Researcher: The surface in question is a largely helical face of the exodeoxyribonuclease VII small subunit from Mollicutes, where hydrophobic side chains lie among charged and polar ones. The binder is a nanobody.

The target sequence is: MNNEQKSYDELMQEIQEDTKKISSNDVSLEEAMKIFEESIQKIKVAKEKLTEYKGKITKVLNDGELEEFNK

The starting nanobody is: QVQLQESGGGLVQAGGSLRLSCAASGRTFSAYFMGWFRQAPGKEREFVTAILTIINLANYADSVKGRFTISRDNAKNTAYLQMNSLKPEDTAVYYCAGLADDPSDPGTFKFYWGQGTQVTVSS

Predicted complex (target, then binder):
């Protein structure tokens, strides 16, 4: 599954699950570095989704001082 | 060129505390991950903790959970490691690490390492 097709919540859950593997004391340096590199791909997509939400929220707050109360 | 510099290491009695700092210098450094690895004599470098900065998610090795806390000062681009209830087995060289975009090769990532700071916990 492509990370861009996943929701923010799905990406967050996967990042948490993947990075929990690093908590084991048996994880080698190389495996830890690989897990973090793979997590960055998901984090970048999650950041893009969060930035989109912030943009929408900022527009609502900038416009929505006038529109927020019409709901 | 980015440089990571650790500080705060030293000698401490078991049960004591230390606070390590990792400051990034050089050009603007915006890491996806900042964290700490450690290497005891005769052992391989092992993961201690990291914070995934954008989502503020911290992970800890099982051996340090409940005793160590990672935090970040956004204004100073600095990571901190508060080490409490220290044990002799925590004795190691502690290395700061960061994972960020490689400015010399756009679209790629690069691990950045500090030079290490010695932590010695006496019984």
């Amino acid at each position: 599954m492509n990370n861009e097709q996943k929701s923010y919540d799905e990406l967050m859950q996967e990042i948490q699950e993947d990075t929990k593997k690093i908590s084991s004391n048996d994880v080698s340096l190389e495996e830890a570095m690989k897990i973090f590199e793979e997590s960055i791909q998901k984090i970048k997509v999650a950041k893009e989704k969060l930035t989109e939400y912030k943009g929408k929220i900022t527009k609502v707050l900038n416009d929505g001082e006038l529109e927020e109360f019409n709901k | 060129q980015v440089q990571l510099q650790e500080s705060g290491g030293g000698l401490v009695q078991a049960g004591g505390s230390l606070r390590l700092s990792c400051a990034a210098s050089g050009r603007t450094f915006s890491a996806y991950f900042m964290g700490w690895f450690r290497q005891a004599p005769g052992k391989e470098r092992e993961f201690v903790t990291a914070i995934l900065t954008i989502i503020n998610l911290a992970n800890y090795a099982d051996s340090v959970k409940g005793r160590f806390t990672i935090s970040r000062d956004n204004a100073k681009n600095t990571a901190y490691l508060q080490m409490n209830s220290l044990k002799p087995e925590d004795t190691a060289v502690y290395y700061c690490a960061g994972l960020a975009d490689d400015p010399s090769d756009p679209g790629t990532f690069k691990f950045y390492w500090g030079q290490g700071t010695q932590v010695t916990v006496s019984s």

How should I read the comparisons?

Modeller: All structures and effects on binding are computed rather than measured, and reflect how a structure prediction model rates the interface. Each design is compared with the template, the best design so far. Numbering runs sequentially along each chain and follows no antibody scheme. Mutations are always in the nanobody.

Researcher: What does F109L do in CDR3?

Modeller: It is predicted to improve binding and becomes the template. The starting nanobody has no reliable placement on the target, whereas this one settles with L109 against target E37 and I40. Leucine may fit there more easily than a rigid phenyl ring.

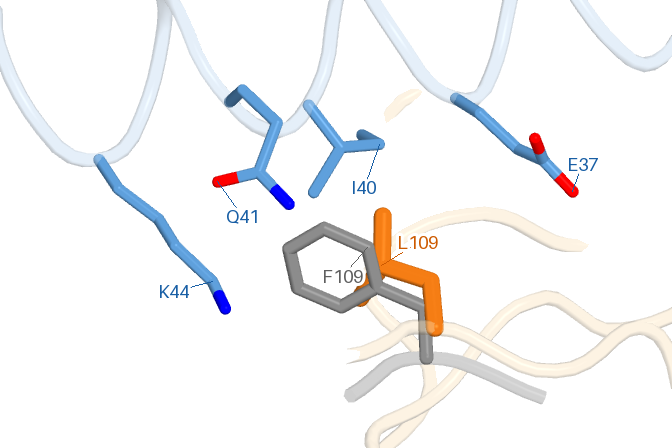
F109L is shown near target E37, I40, Q41 and K44, with the old side chain gray, the new one orange and target residues blue. Throughout, dashed lines are the polar contacts of just the one model drawn; a bond that most other predictions lack is treated as absent in the text.

Researcher: And L99W, in the same loop?

Modeller: That scores below the template. L99 rests against target F36, E37 and I40, and with tryptophan the placement becomes uncertain. The double ring is probably too bulky for that space.

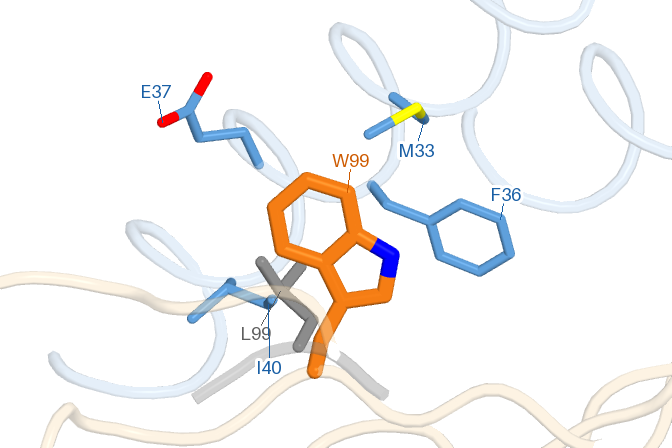
L99W is shown with target M33, F36, E37 and I40.

Researcher: What about L109F/F111K?

Modeller: The pair is predicted to impair binding, and no convincing complex forms. It undoes the helpful leucine and puts a charge where F111 lies against target M33 and E37. The lysine's own effect cannot be separated from the reversal.

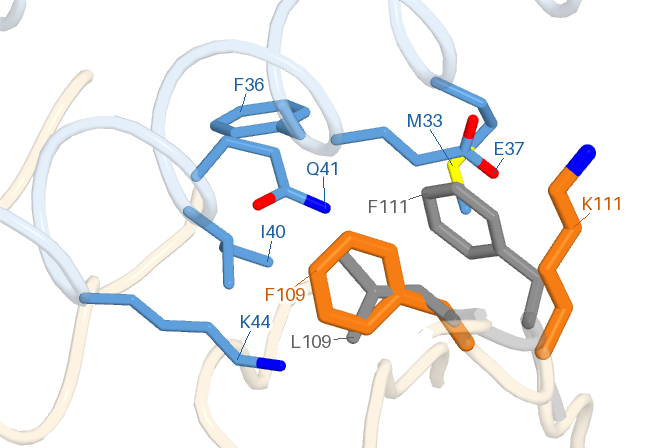
L109F/F111K is shown near target M33, E37 and I40.

Researcher: How does Y32A/N59Y fare, across CDR1 and CDR2?

Modeller: It is far inferior by the score. In the template, Y32 leans on target I40 and K44, while N59 hydrogen-bonds to target T19. One mutation removes a ring, the other replaces a small amide with a large ring, and the nanobody loses its defined position. Either could be responsible.

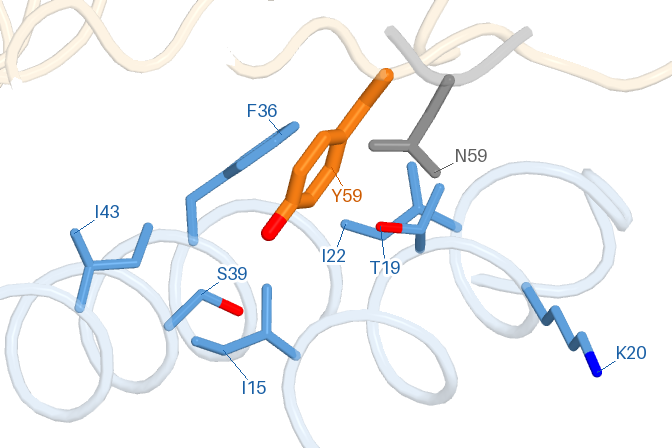
N59Y is shown among target residues including T19, K20 and I22.

Researcher: What happens with I55G in CDR2?

Modeller: It is predicted to diminish binding sharply, leaving no dependable pose. I55 spans target M12 and I43, both hydrophobic. Glycine removes that bridge and may also loosen the loop.

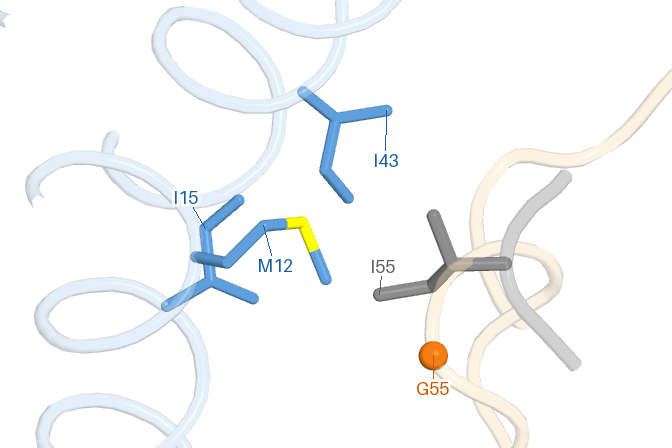
I55G is shown with target M12, I15 and I43.

Researcher: And Y32F by itself?

Modeller: It scores below the template. Phenylalanine keeps the contacts with target I40 and K44, and nanobody I54 gains one with target K47, so the contacts don't explain the drop. Tyrosine's polar hydroxyl may suit this spot beside a lysine.

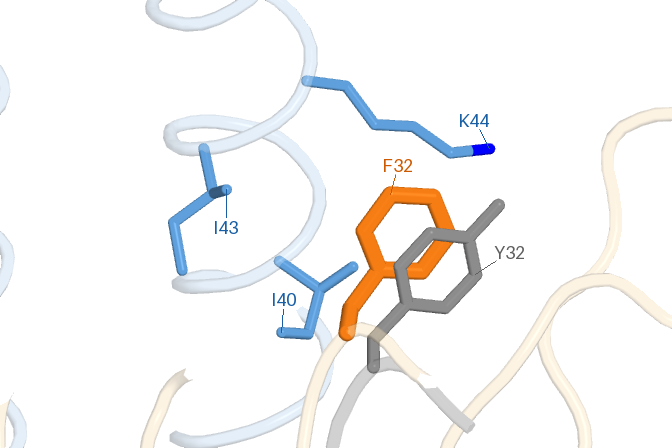
Y32F is shown beside target I40, I43 and K44.

Researcher: Back in CDR3, what about L109Q/F111L?

Modeller: That falls far below the template in score, with no trustworthy placement. A polar amide replaces the leucine next to target I40, and the ring against target M33 and E37 disappears. This design alone cannot apportion the loss.

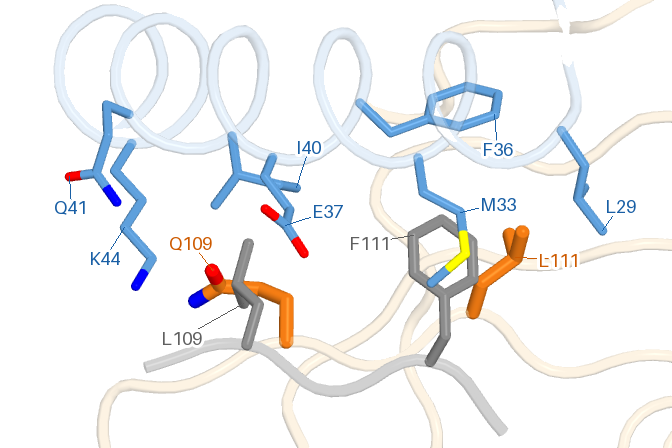
L109Q/F111L is shown near target M33, F36, E37 and I40.

Researcher: Then F111L alone?

Modeller: It is predicted to impair binding severely. Even with L109 intact, the pose becomes uncertain. Leucine is still hydrophobic, so the patch at target M33 and E37 seems to need a larger or flatter partner.

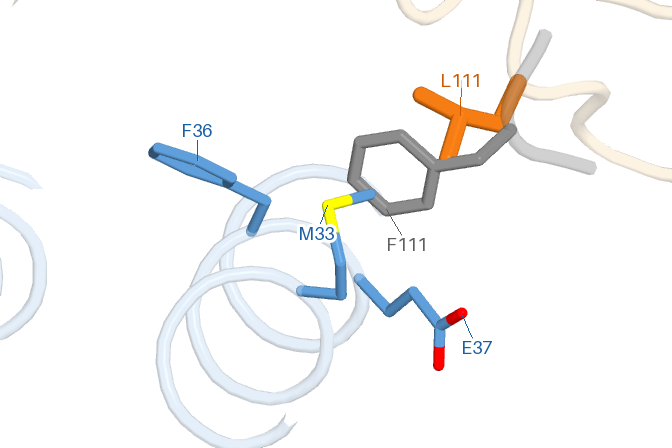
F111L is shown with target M33, F36 and E37.

Researcher: And F111W?

Modeller: This design is superior by the score, so W111 joins L109 in the template. Tryptophan keeps the contacts with target M33 and E37, reaches target F36 and hydrogen-bonds to E37. Its broader ring and NH donor plausibly outweigh a contact lost between nanobody W113 and target L29.

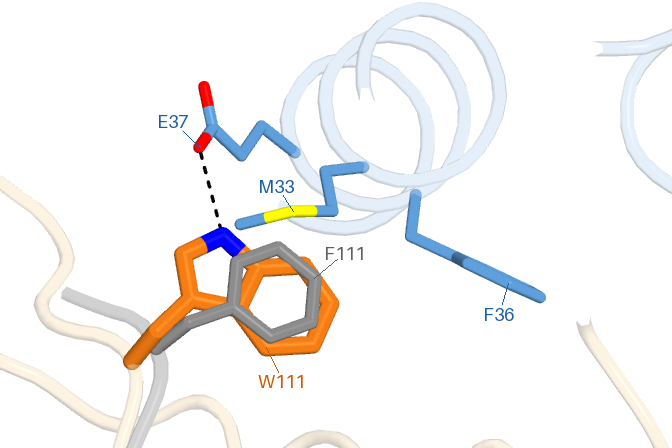
F111W is shown with target M33, F36 and E37.

Researcher: What does G107A do, also in CDR3?

Modeller: It scores about level with the template, which stays. G107 only grazes target Q41, and alanine makes no consistent contact, so little seems to be at stake.

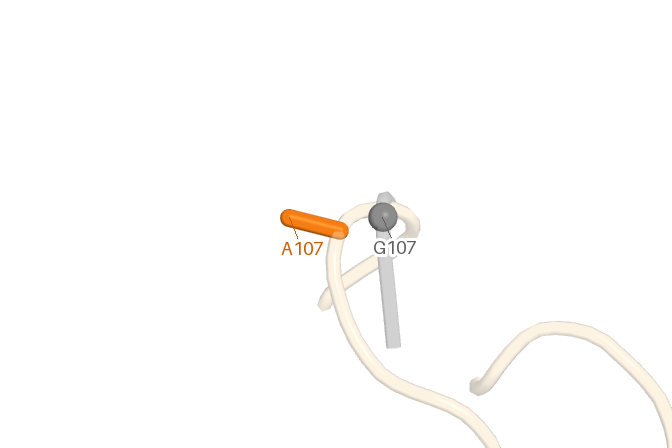
G107A is shown, with no target residue near enough to draw.

Researcher: How about Y32W/L109Y?

Modeller: It is predicted to diminish binding. W32 adds target I43 and K47 to that position's contacts with I40 and K44. Y109 leaves target E37, keeps I40 and hydrogen-bonds to Q41 and K44. Nanobody L57 and L99 gain contacts too. A busier interface need not score higher, and the contacts don't reveal which mutation costs more.

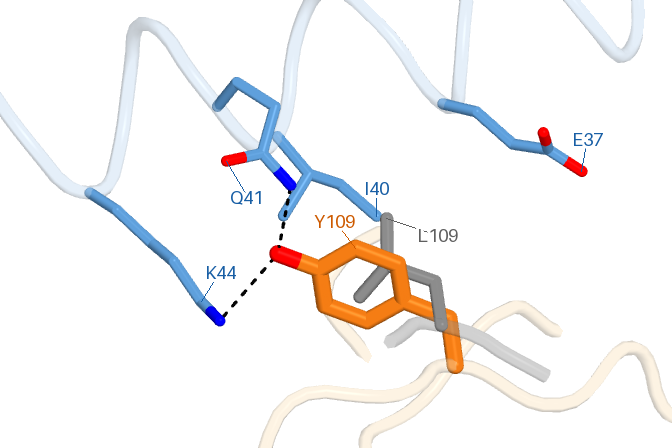
L109Y is shown with target E37, I40, Q41 and K44.

Researcher: And I54T/L109Y?

Modeller: It is inferior by the score. In CDR2, position 54 shifts from target I43 to K47, and neighbouring I55 also loses I43. Y109 again gives up target E37 while hydrogen-bonding to Q41. Both designs containing Y109 do worse, which suggests an aromatic ring is unwelcome there, though neither isolates it.

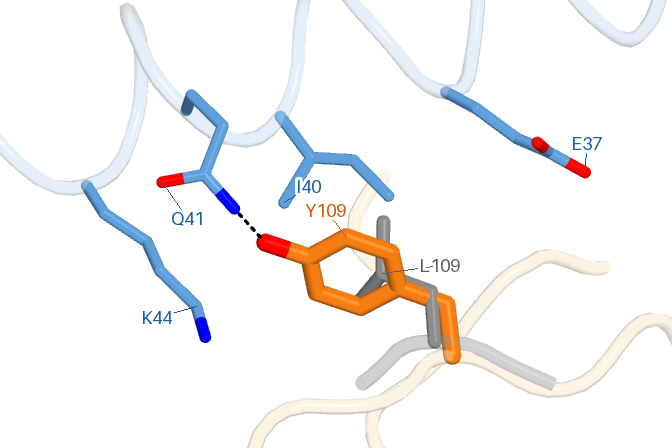
L109Y is shown in this design beside target E37, I40, Q41 and K44.

Researcher: What comes of G107T?

Modeller: Predicted binding is essentially unchanged, and glycine stays. Threonine loses the faint touch on target Q41 and finds no lasting partner. Nanobody N59 gains packing against target T19, with no evident benefit.

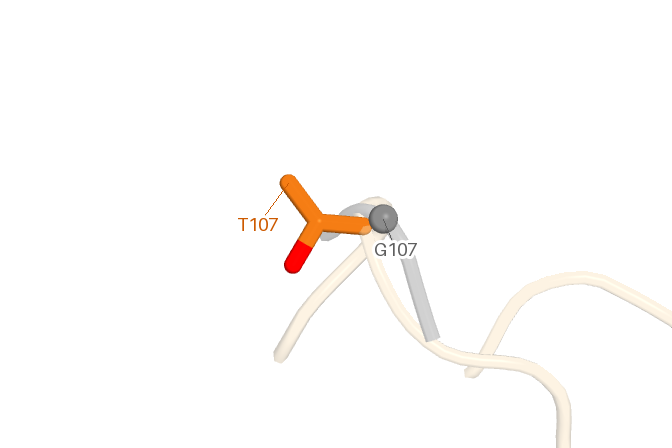
G107T is shown, with no target residue within drawing range.

Researcher: And Y32Q/G107A?

Modeller: The score is about the same, so neither is carried forward. Q32 keeps target I40 but loses K44, and A107 has no stable contact. Elsewhere, N59 gains packing on target T19 and L99 loses target F36. Position 32 apparently can do without a ring in this setting.

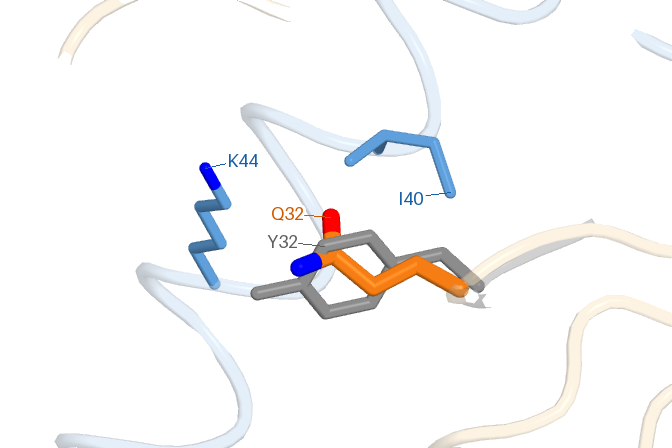
Y32Q is shown with target I40 and K44.

Researcher: What about I54E/K110V, in CDR2 and CDR3?

Modeller: The pair is predicted to boost binding, and both enter the template. Position 54 trades packing on target I43 for a salt bridge with target K47, while L99 loses target F36. Neither lysine nor valine at 110 holds a target contact. The charge pairing is the likelier explanation, but an indirect contribution from V110 remains possible.

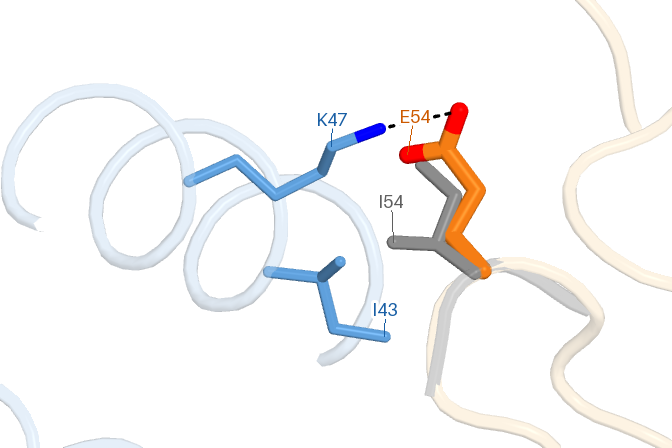
I54E is shown with target I43 and K47.

Researcher: How does I55L/L57P do in CDR2?

Modeller: It scores below the template. L55 keeps target I43 but exchanges M12 for K47, and proline loses L57's light contacts with target I15, Q16 and T19. Nanobody A50 and L99 both gain target F36, to no net advantage. Losing M12 or constraining the backbone with proline could account for the drop.

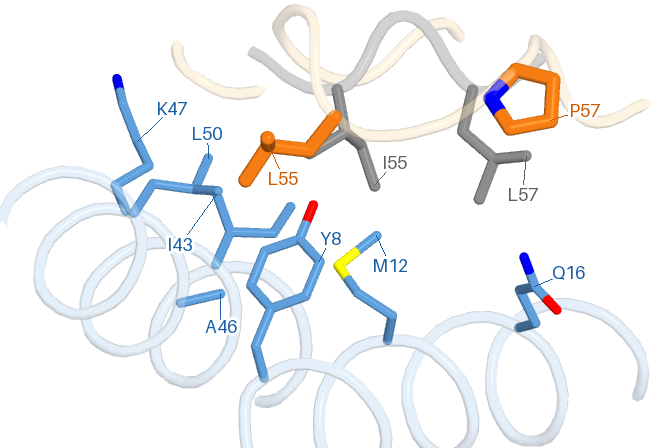
I55L/L57P is shown near target M12, Q16, I43 and K47.

Researcher: And F33V/L52I, in CDR1 and CDR2?

Modeller: Together they are predicted to improve binding, and both are kept. V33 touches target F36 and I40, where phenylalanine reaches only F36. I52 retains target F36 and gives up I43. Nanobody A50 and L99 also come against F36, and W113 regains target L29. Compact, branched side chains may let the surfaces sit closer, although the credit belongs to the pair.

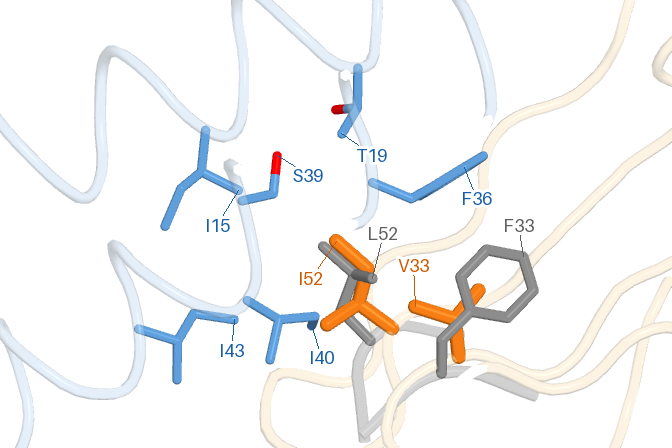
F33V/L52I is shown near target F36, S39, I40 and I43.

Researcher: What does L57V do?

Modeller: It is inferior by the score. Leucine only brushes target I15, Q16 and T19, but the shorter valine makes no persistent contact at all. That reach may matter, or valine's branching close to the backbone may suit the loop less well.

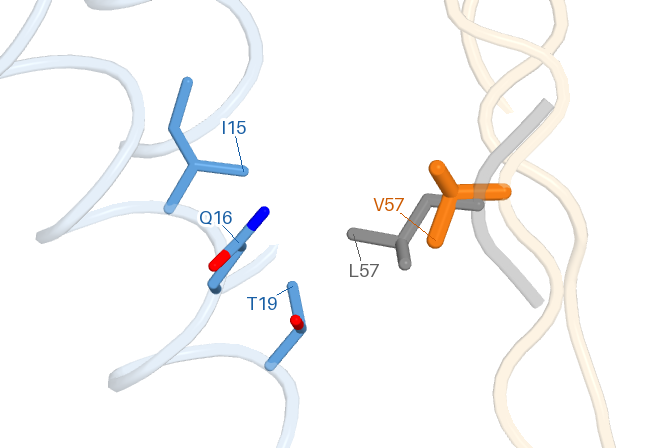
L57V is shown with target I15, Q16 and T19.

Researcher: And V33Y/I52W?

Modeller: That is predicted to diminish binding greatly. Y33 keeps target F36 but loses I40, and W52 moves off F36 onto target S39, I40 and I43. Nanobody F47 gains a backbone hydrogen bond to target N25 and L99 gains target I40, while W113 loses target L29. The two large rings probably force the nanobody to sit differently.

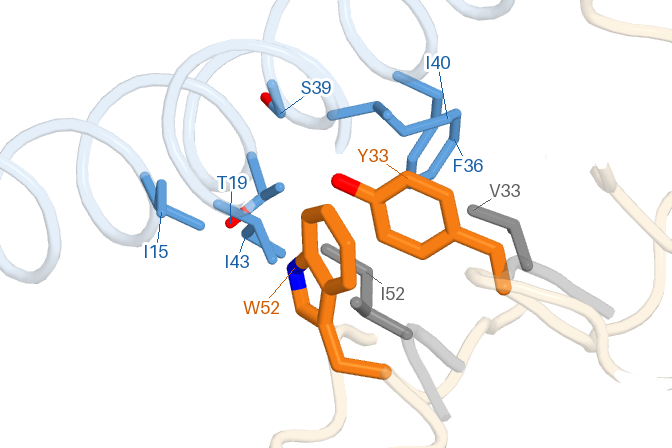
V33Y/I52W is shown near target F36, S39, I40 and I43.

Researcher: Which design is best overall?

Modeller: The one carrying F33V/L52I/I54E/F109L/K110V/F111W. It scores far above the start, and its interface is predicted with confidence.

Its sequence is: QVQLQESGGGLVQAGGSLRLSCAASGRTFSAYVMGWFRQAPGKEREFVTAIITEINLANYADSVKGRFTISRDNAKNTAYLQMNSLKPEDTAVYYCAGLADDPSDPGTLVWYWGQGTQVTVSS

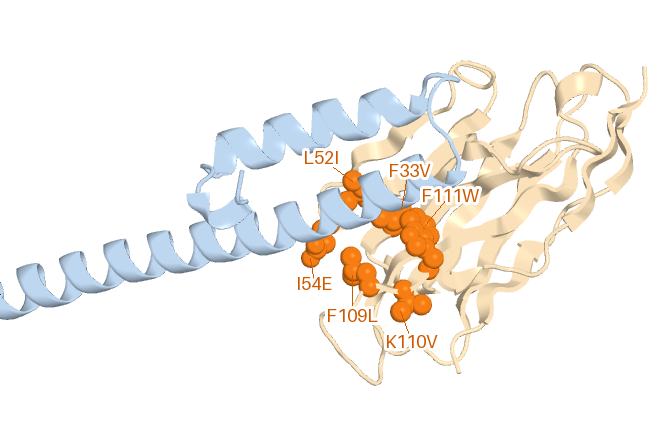
The whole final complex is shown with the target pale blue, the nanobody pale orange and the side chains that differ from the start as orange spheres.

Researcher: What does this target want from a binder?

Modeller: The predictions favor closely fitted hydrophobic cover over target M33, F36 and I40. On the nanobody, that means leucines at 99 and 109, compact branched residues at 33 and 52, and tryptophan at 111, which also hydrogen-bonds to target E37. Isoleucine at 55 extends the cover to target M12 and I43, and leucine is preferred at 57. The framework contributes too, with F47 against target I22 and F36, and F37, R45 and W113 against target L29.

Around that core, the predictions favor polar partners. Nanobody E54 and D101 form salt bridges with target K47 and K44 respectively, N59 hydrogen-bonds to target T19, and the backbones of Y60 and D62 bond to target S23. Position 107 tolerates the small residues tried.

They argue against aromatic rings at 109, tryptophan at 99, large rings at 33 and 52 together, phenylalanine at 32, glycine at 55 and leucine at 111. Extra bulk is predicted to help at 111, but across the rest of the core, fit appears to matter more than size.